# Fitting a minibinder to dihydroneopterin aldolase

Let's begin with the surface our binder covers. The target is dihydroneopterin aldolase from the TACK group of archaea, and the site runs along a helix where small, nonpolar side chains lie between charged ones, then spreads onto a second helix and nearby loops. Both the structures and the outcomes we'll discuss come from computation, with no affinity ever measured.

Here is the target: MREDPARRFFAQDLSDRERAAFEAGIALATLYHQFIGAPLPSTRRGVRALERAMEEAVKQQPYREHVEVHIERGGRRGRRGPYGYGSLTGEALRARVVVRYGRARVYAALRYVPELKFPLMYVERVEEC

And here is the starting binder, 75 residues long: GKKLSLEEIVDMFIEVLKADPEDQEEKFQKLYEELQEFLDENDPDQQIIAIILIEIYTKVILENLKYLIYLKKSQ

Predicted structure:
């Protein structure tokens, strides 16, 4: 079992489920705030390359079992920034992460929710393992 | 030419990230040589990818390594 040297700084009674949800939130927020505003490649191949790099970068942090990143291209409204190329917006960025901590696994997502007009980060599912 | 494709450069980047921390700097140096060719190309997608990969490595990965070392010392 891998030791968690930060465990002693967390509440004594924090459950594995609570810790996994906390770590999933950090993963999604880091992904969002690190990459929003970045220039986007103009081709599907370029966007796929960016998606792969983002997935692996986030996956290197502790407890991340799986990371998926999907960037929707601008489509029919394809707005370019002041220098002639598009940038990653909250409307375009989708992600899913799976975090395992101890006996808990959390599935969390980031996506733009039109009803809220907001790129929402939320826990989809929590399970024991 | 032996220029790497977008897919090959990202594969190489992923191998750098997966490497043991003590080997990452050397492996990144080899990748950086390939990224310089991407930066020199008149191809905006290659330039964008190279810039982003360099930024990820220098900012996120080095900060993560420092954080992990700190956590080890706290034990």
């Amino acid at each position: 079992m891998r030791e968690d040297p930060a465990r002693r700084f967390f509440a004594q009674d924090l459950s594995d489920r609570e810790r996994a949800a906390f770590e999933a939130g950090i993963a999604l927020a880091t992904l969002y705030h690190q990459f929003i505003g970045a220039p986007l490649p103009s081709t599907r191949r370029g966007v796929r390359a960016l998606e792969r790099a983002m997935e692996e970068a986030v996956k290197q942090q502790p407890y991340r079992e799986h990371v998926e990143v999907h960037i929707e291209r601008g489509g029919r409204r394809g707005r370019r920034g002041p220098y002639g190329y598009g940038s990653l917006t909250g409307e375009a960025l989708r992600a899913r992460v799976v975090v395992r901590y101890g006996r808990a696994r959390v599935y969390a997502a980031l996506r733009y929710v039109p009803e809220l007009k907001f790129p929402l980060m939320y826990v989809e599912r929590v399970e024991e393992c | 030419g032996k220029k790497l494709s977008l897919e090959e450069i990202v594969d190489m980047f992923i191998e750098v990230l997966k490497a043991d921390p003590e080997d990452q700097e050397e492996k990144f140096q080899k990748l950086y040589e390939e990224l310089q060719e991407f930066l020199d190309e008149n191809d905006p997608d290659q330039q964008i990818i190279a810039i982003i990969l360099i930024e990820i490595y220098t900012k996120v990965i080095l900060e993560n390594l420092k954080y992990l070392i700190y956590l080890k010392k706290s034990q």

The binder's first helix lies along target residues Arg45 to Gln60. Its third helix reaches from the target's Pro39–Thr43 loop to Gln34 and Phe35, and its fourth touches the target's Pro5. Every mutation is in the binder, and each variant is built on, and compared with, the best design so far.

## L17Y/I52E

The binder's Leu17 rests against target Glu56, Ala57 and Gln60, while Ile52 meets target Leu50. Changing both is predicted to be severely damaging, and no reliable complex emerges. Tyrosine may be too bulky, or glutamate may bury a charge beside Leu50; we can't separate the two.

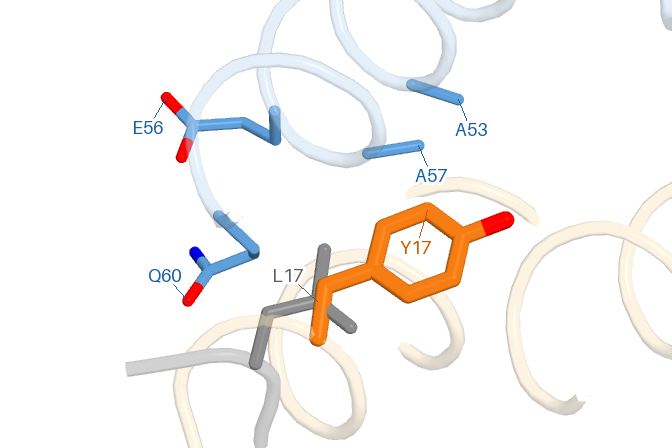
L17Y beside target Glu56, Ala57 and Gln60, with the old side chain gray, the new one orange and target residues blue. Throughout, dashed lines are the polar contacts of just the one model drawn; the text goes by what most predictions agree on, which may be fewer bonds.

## D45Y/N64I

Binder Asp45 sits against target Pro41 and hydrogen-bonds to Ser42 and Thr43, including their backbone. Asn64 touches target Gln61. The prediction is that this pair is very damaging, with the binder's placement left uncertain. Tyrosine probably cannot reproduce the short carboxylate's grip on the loop, though Ile64 may contribute too.

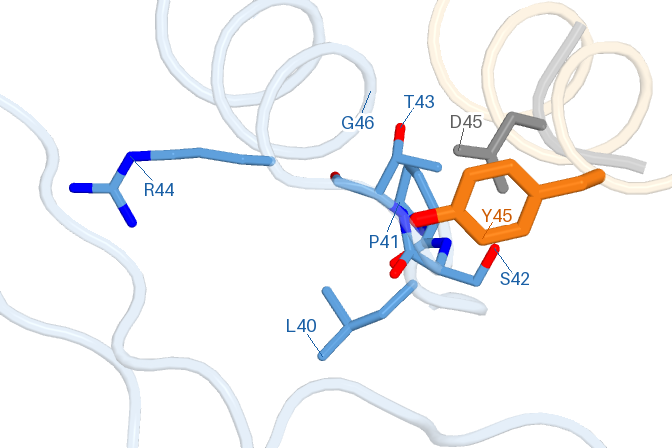
D45Y, overlaid on the earlier pose, near target Pro41, Ser42 and Thr43.

## E7R/D45E

Binder Glu7 forms a salt bridge with target Arg45, and Asp45 holds the target loop we just met. This variant is predicted to be highly damaging and has no dependable pose. Arginine would face a like charge, while glutamate keeps aspartate's charge but may overreach the loop.

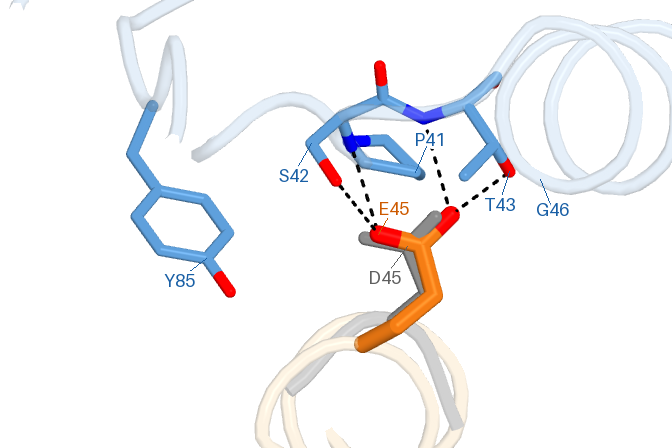
D45E near target Pro41, Ser42 and Thr43.

## V10E/I48L

Binder Val10 lies on target Ala49 and Arg52; Ile48 lies on target Pro39, Leu40 and Pro41. Together the mutations are predicted to be strongly damaging, leaving no clear binding mode. Glutamate may sit poorly over an alanine, and leucine's different branching may fit the loop less well.

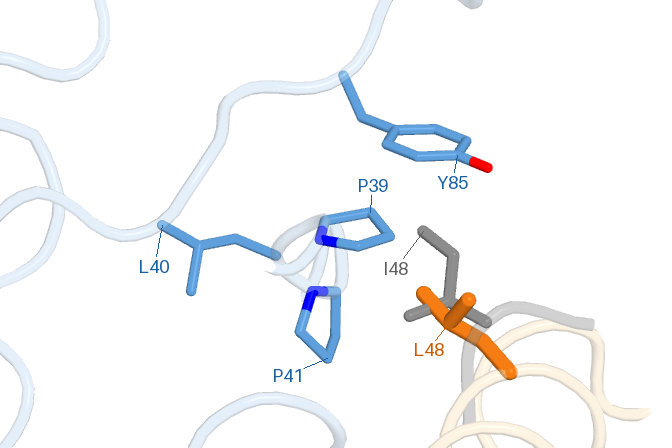
I48L against target Pro39, Leu40, Pro41 and Tyr85.

## N64D

Now consider Asn64 alone, in a binder loop touching target Gln61. Aspartate is predicted to be tolerated, with essentially no change. It hydrogen-bonds to Gln61, but a bond at the rim may simply replace one to water. We keep asparagine.

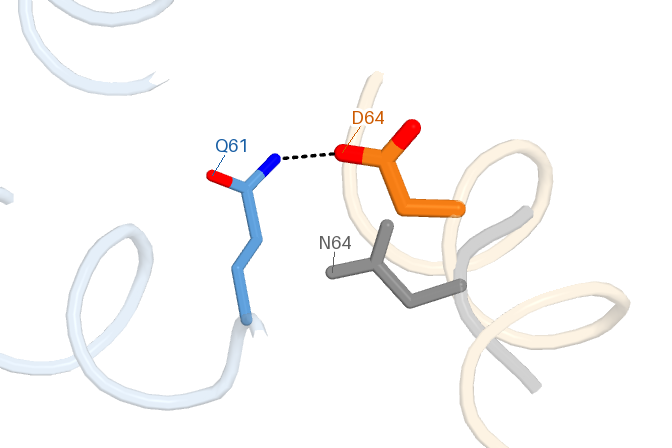
N64D beside target Gln61.

## I52N

We return to binder Ile52 and its contact with target Leu50. Asparagine here is predicted to be highly advantageous, and this becomes the best design so far.

Asn52 still meets Leu50, but also touches target Pro39 and hydrogen-bonds to its backbone. Elsewhere, binder Lys59 bonds to the backbone of target Gln34, Val60 reaches target Ala57, and Ser74 reaches target Pro5. A small, neutral amide plausibly satisfies a backbone carbonyl that isoleucine cannot. The earlier glutamate, normally unable to donate a hydrogen bond, would not offer this.

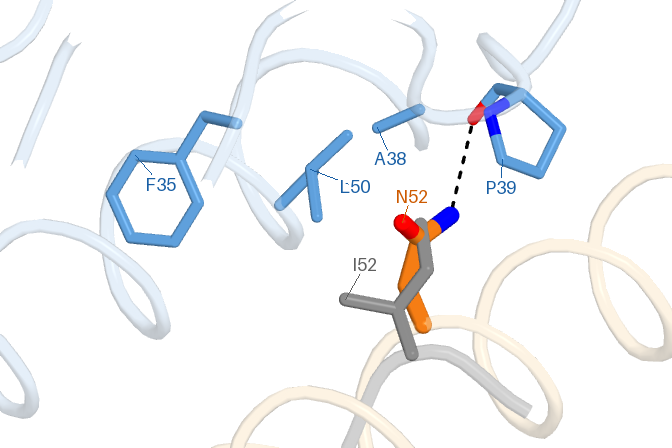
I52N among target Phe35, Ala38, Pro39 and Leu50.

## I49Q/L53F/N64D

Binder Ile49 began against target Pro41, Ala49 and Leu50. Leu53 only grazes target Ala53, and Asn64 grazes Gln60 and Gln61. This combination is predicted to be very damaging, and the docking becomes unreliable. Since N64D was neutral on the starting design, suspicion falls on a polar glutamine in a greasy spot, or a crowded phenylalanine.

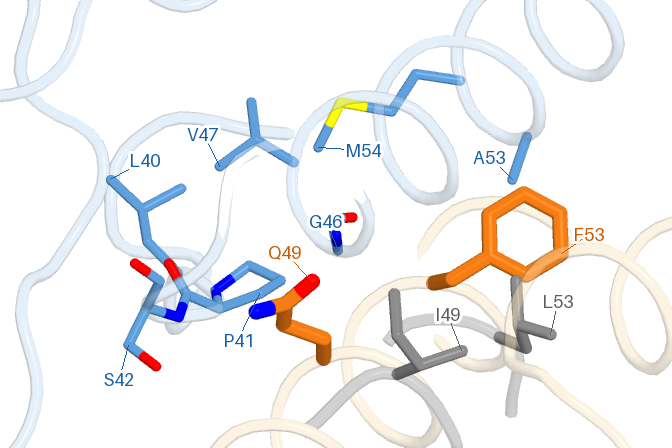
I49Q and L53F, overlaid on the earlier pose, near target Pro41, Gly46, Ala53 and Met54.

## S74A

Ser74, near the binder's end, touches target Pro5. Trimming it to alanine is predicted to be tolerated, leaving things about level. Ala74 has no lasting contact, which suggests that this touch matters little. Serine stays.

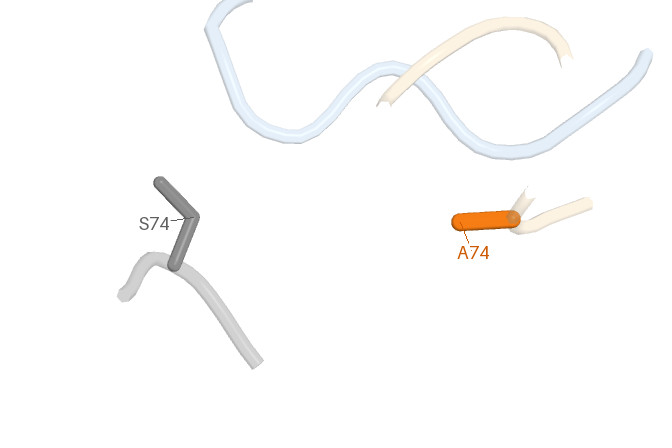
S74A, with the old binder overlaid on the new pose and no target residue near enough to draw.

## L6I/L17I/L68R

Binder Leu6 leans on target Arg45, Leu17 on target Glu56, Ala57 and Gln60, and Leu68 has no consistent partner. The trio is predicted to be advantageous, and we carry all three forward.

Ile17 keeps the same neighbors, Ile6 skims target Gly46 and Ala49, and Arg68 skims target Gln60. Binder Ile14, Ile56 and Val60 gain contacts with target Arg52, Ala53 and Thr30, respectively, while Asp45 lets go of Thr43 and Ile49 of Leu50. The helices may settle a little differently, but no single mutation can take the credit.

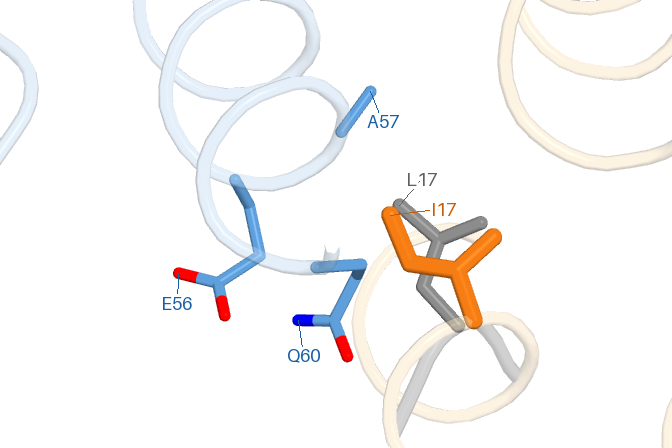
L17I beside target Glu56, Ala57 and Gln60.

## I14L/I49A

Binder Ile14 lies on target Arg52 and Glu56, and Ile49 on target Pro41. These substitutions are predicted to be heavily damaging. Leu14 retains its partners, but Ala49 loses steady contact, and binder Ile17 slips off target Gln60. New contacts from binder Glu7 to target Arg45 and Tyr67 to target Pro62 don't compensate. A gap left by alanine is a plausible cause, though Leu14 may share the blame.

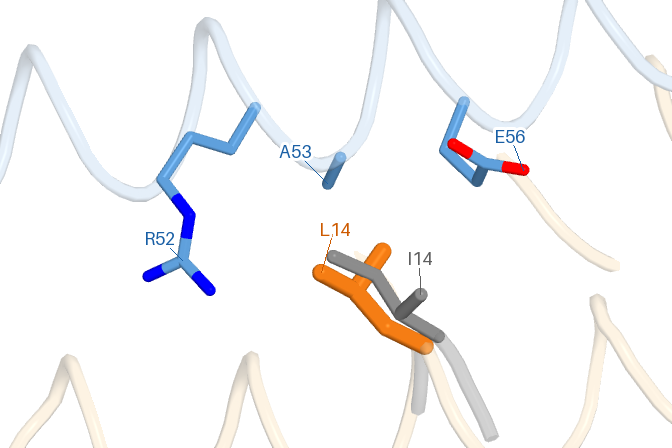
I14L near target Arg52, Ala53 and Glu56.

## V10T/I61V

Binder Val10 now touches target Ala49, and Ile61 touches target Ala57 and Gln60. The pair is predicted to be tolerated, with no real gain, so we leave it behind. Thr10 keeps Ala49 and Val61 keeps Ala57. Target Gln60 loses contact with binder positions 17 and 61, while binder Asp45 regains target Thr43 and Ile6 settles on target Gly46. Threonine's valine-like shape probably preserves the fit.

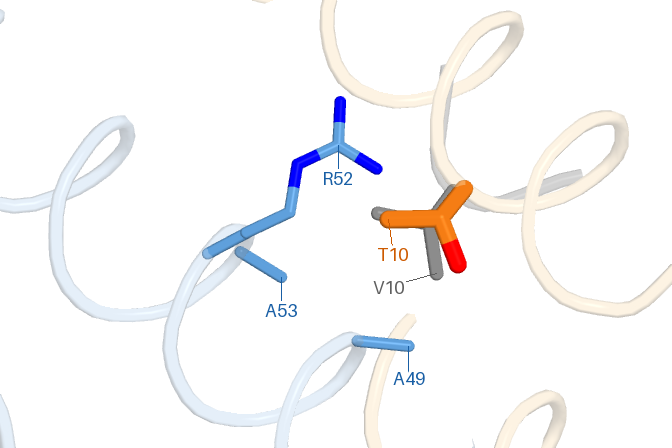
V10T near target Ala49, Arg52 and Ala53.

## V10Y/P44W/R68S

Again we change binder Val10, over target Ala49, along with Pro44, which has no stable target contact, and Arg68, which brushes target Gln60. The result is predicted to be severely damaging, without a trustworthy pose. Tyrosine may not fit where valine and threonine do, although tryptophan could also disturb the binder's third helix.

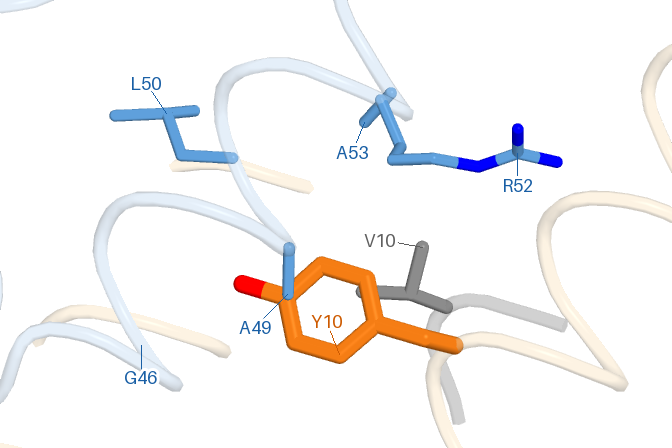
V10Y near target Gly46, Ala49, Leu50, Arg52 and Ala53.

## F13K/I48L/Y67Q

Binder Phe13 covers target Ala53, Ile48 meets target Pro39 to Pro41 and Tyr85, and Tyr67 lightly touches target Pro5 and Ala6. Replacing them is predicted to be strongly damaging, and no convincing complex forms. Lysine may put charge into a nonpolar contact. I48L has again accompanied a large drop, but we haven't seen it alone.

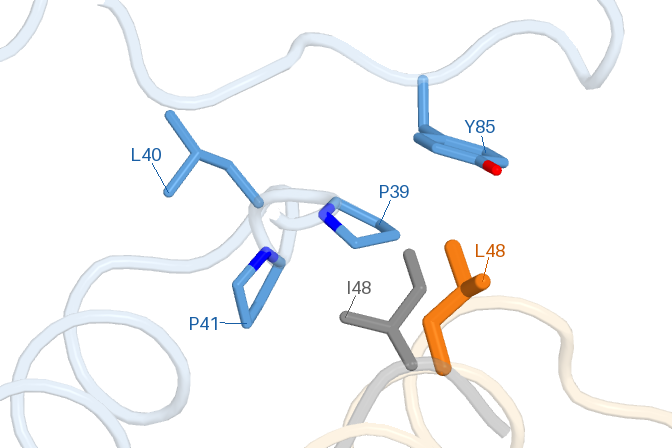
I48L beside target Pro39, Leu40, Pro41 and Tyr85.

## E15K/E55H

Neither Glu15 nor Glu55 of the binder has a steady partner on the target. Mutating them is predicted to be advantageous, giving a new best design so far.

Lys15 stays out of contact, whereas His55 rests against target Phe35 and hydrogen-bonds to Gln34, including its backbone. A ring that both packs and hydrogen-bonds suits these neighbors and is the likelier cause, though the binder's shift in overall charge could matter too.

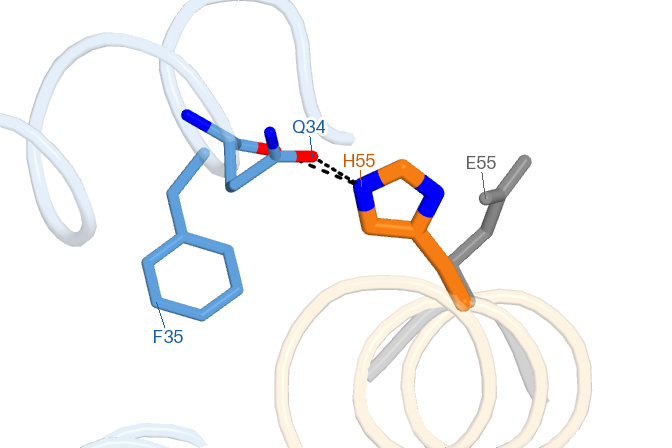
E55H beside target Gln34 and Phe35.

## E7S/K59P/V60P

Binder Glu7 pairs with target Arg45, Lys59 leans on target Gln34, and Val60 nestles among target Thr30, Gln34, Ala57 and Val58. This set is predicted to be very damaging, with the pose unresolved. Serine cannot form the salt bridge, and consecutive prolines, lacking backbone amide hydrogens, probably distort the helix.

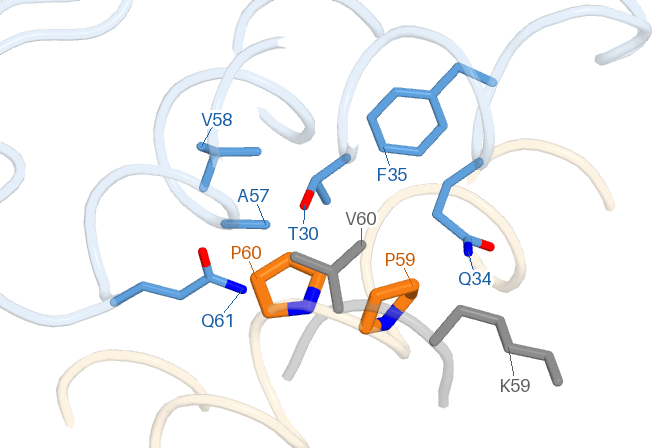
K59P and V60P, overlaid on the earlier pose, near target Thr30, Gln34, Ala57 and Val58.

## D11E/F13E/I49L

Binder Asp11 makes a salt bridge with target Arg52, Phe13 covers target Ala53, and Ile49 touches target Pro41. The variant is predicted to be highly damaging.

Glu11 keeps the salt bridge, but Glu13 scarcely reaches Ala53, and Leu49 shifts to target Ala49. Binder His55, Val60 and Ile61 each lose contacts, despite gains at Ile6 and Asn64. Trading a nonpolar ring for a charge at position 13 may be the problem, as with lysine earlier, but Leu49 is also suspect.

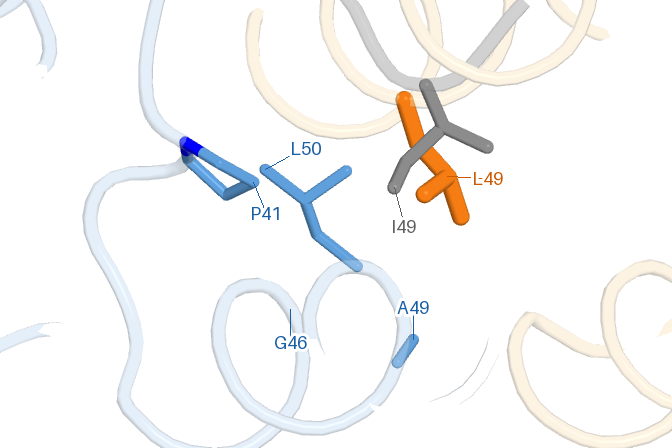
I49L near target Pro41, Gly46, Ala49 and Leu50.

## The resulting design

The best design overall carries L6I/E15K/L17I/I52N/E55H/L68R. Its interface is modelled with confidence and predicted to be far better than the starting one.

Its sequence is: GKKLSIEEIVDMFIKVIKADPEDQEEKFQKLYEELQEFLDENDPDQQIIAINLIHIYTKVILENLKYRIYLKKSQ

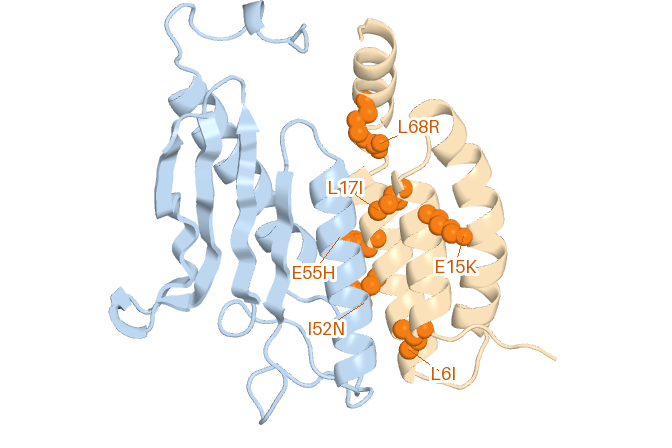
The final complex, with the target pale blue, the binder pale orange and the side chains changed from the start as orange spheres.

## What this target wants

The predictions favor a nonpolar center flanked by precise polar contacts. On the binder's first helix, that means acids at 7 and 11 facing target Arg45 and Arg52, a compact valine or threonine at 10, phenylalanine at 13 over target Ala53, and aliphatic side chains at 14 and 17.

On the third helix, they favor Asp45, Ile48 and Ile49 against the target's proline-containing loop, with nonpolar Ile56, Val60 and Ile61 farther along. The clearest lesson is Asn52, a neutral hydrogen-bond donor for the backbone of target Pro39. His55 appears to serve target Gln34 and Phe35 similarly, while binder positions 64 and 74 accept modest changes.

The predictions disfavor charge at binder positions 10 and 13, bulk at 10, prolines at 59 and 60, and replacing Glu7, Asp45, Ile48 or Ile49. Those warnings all come from combined mutations, so they show us where to be cautious without settling which residue is responsible.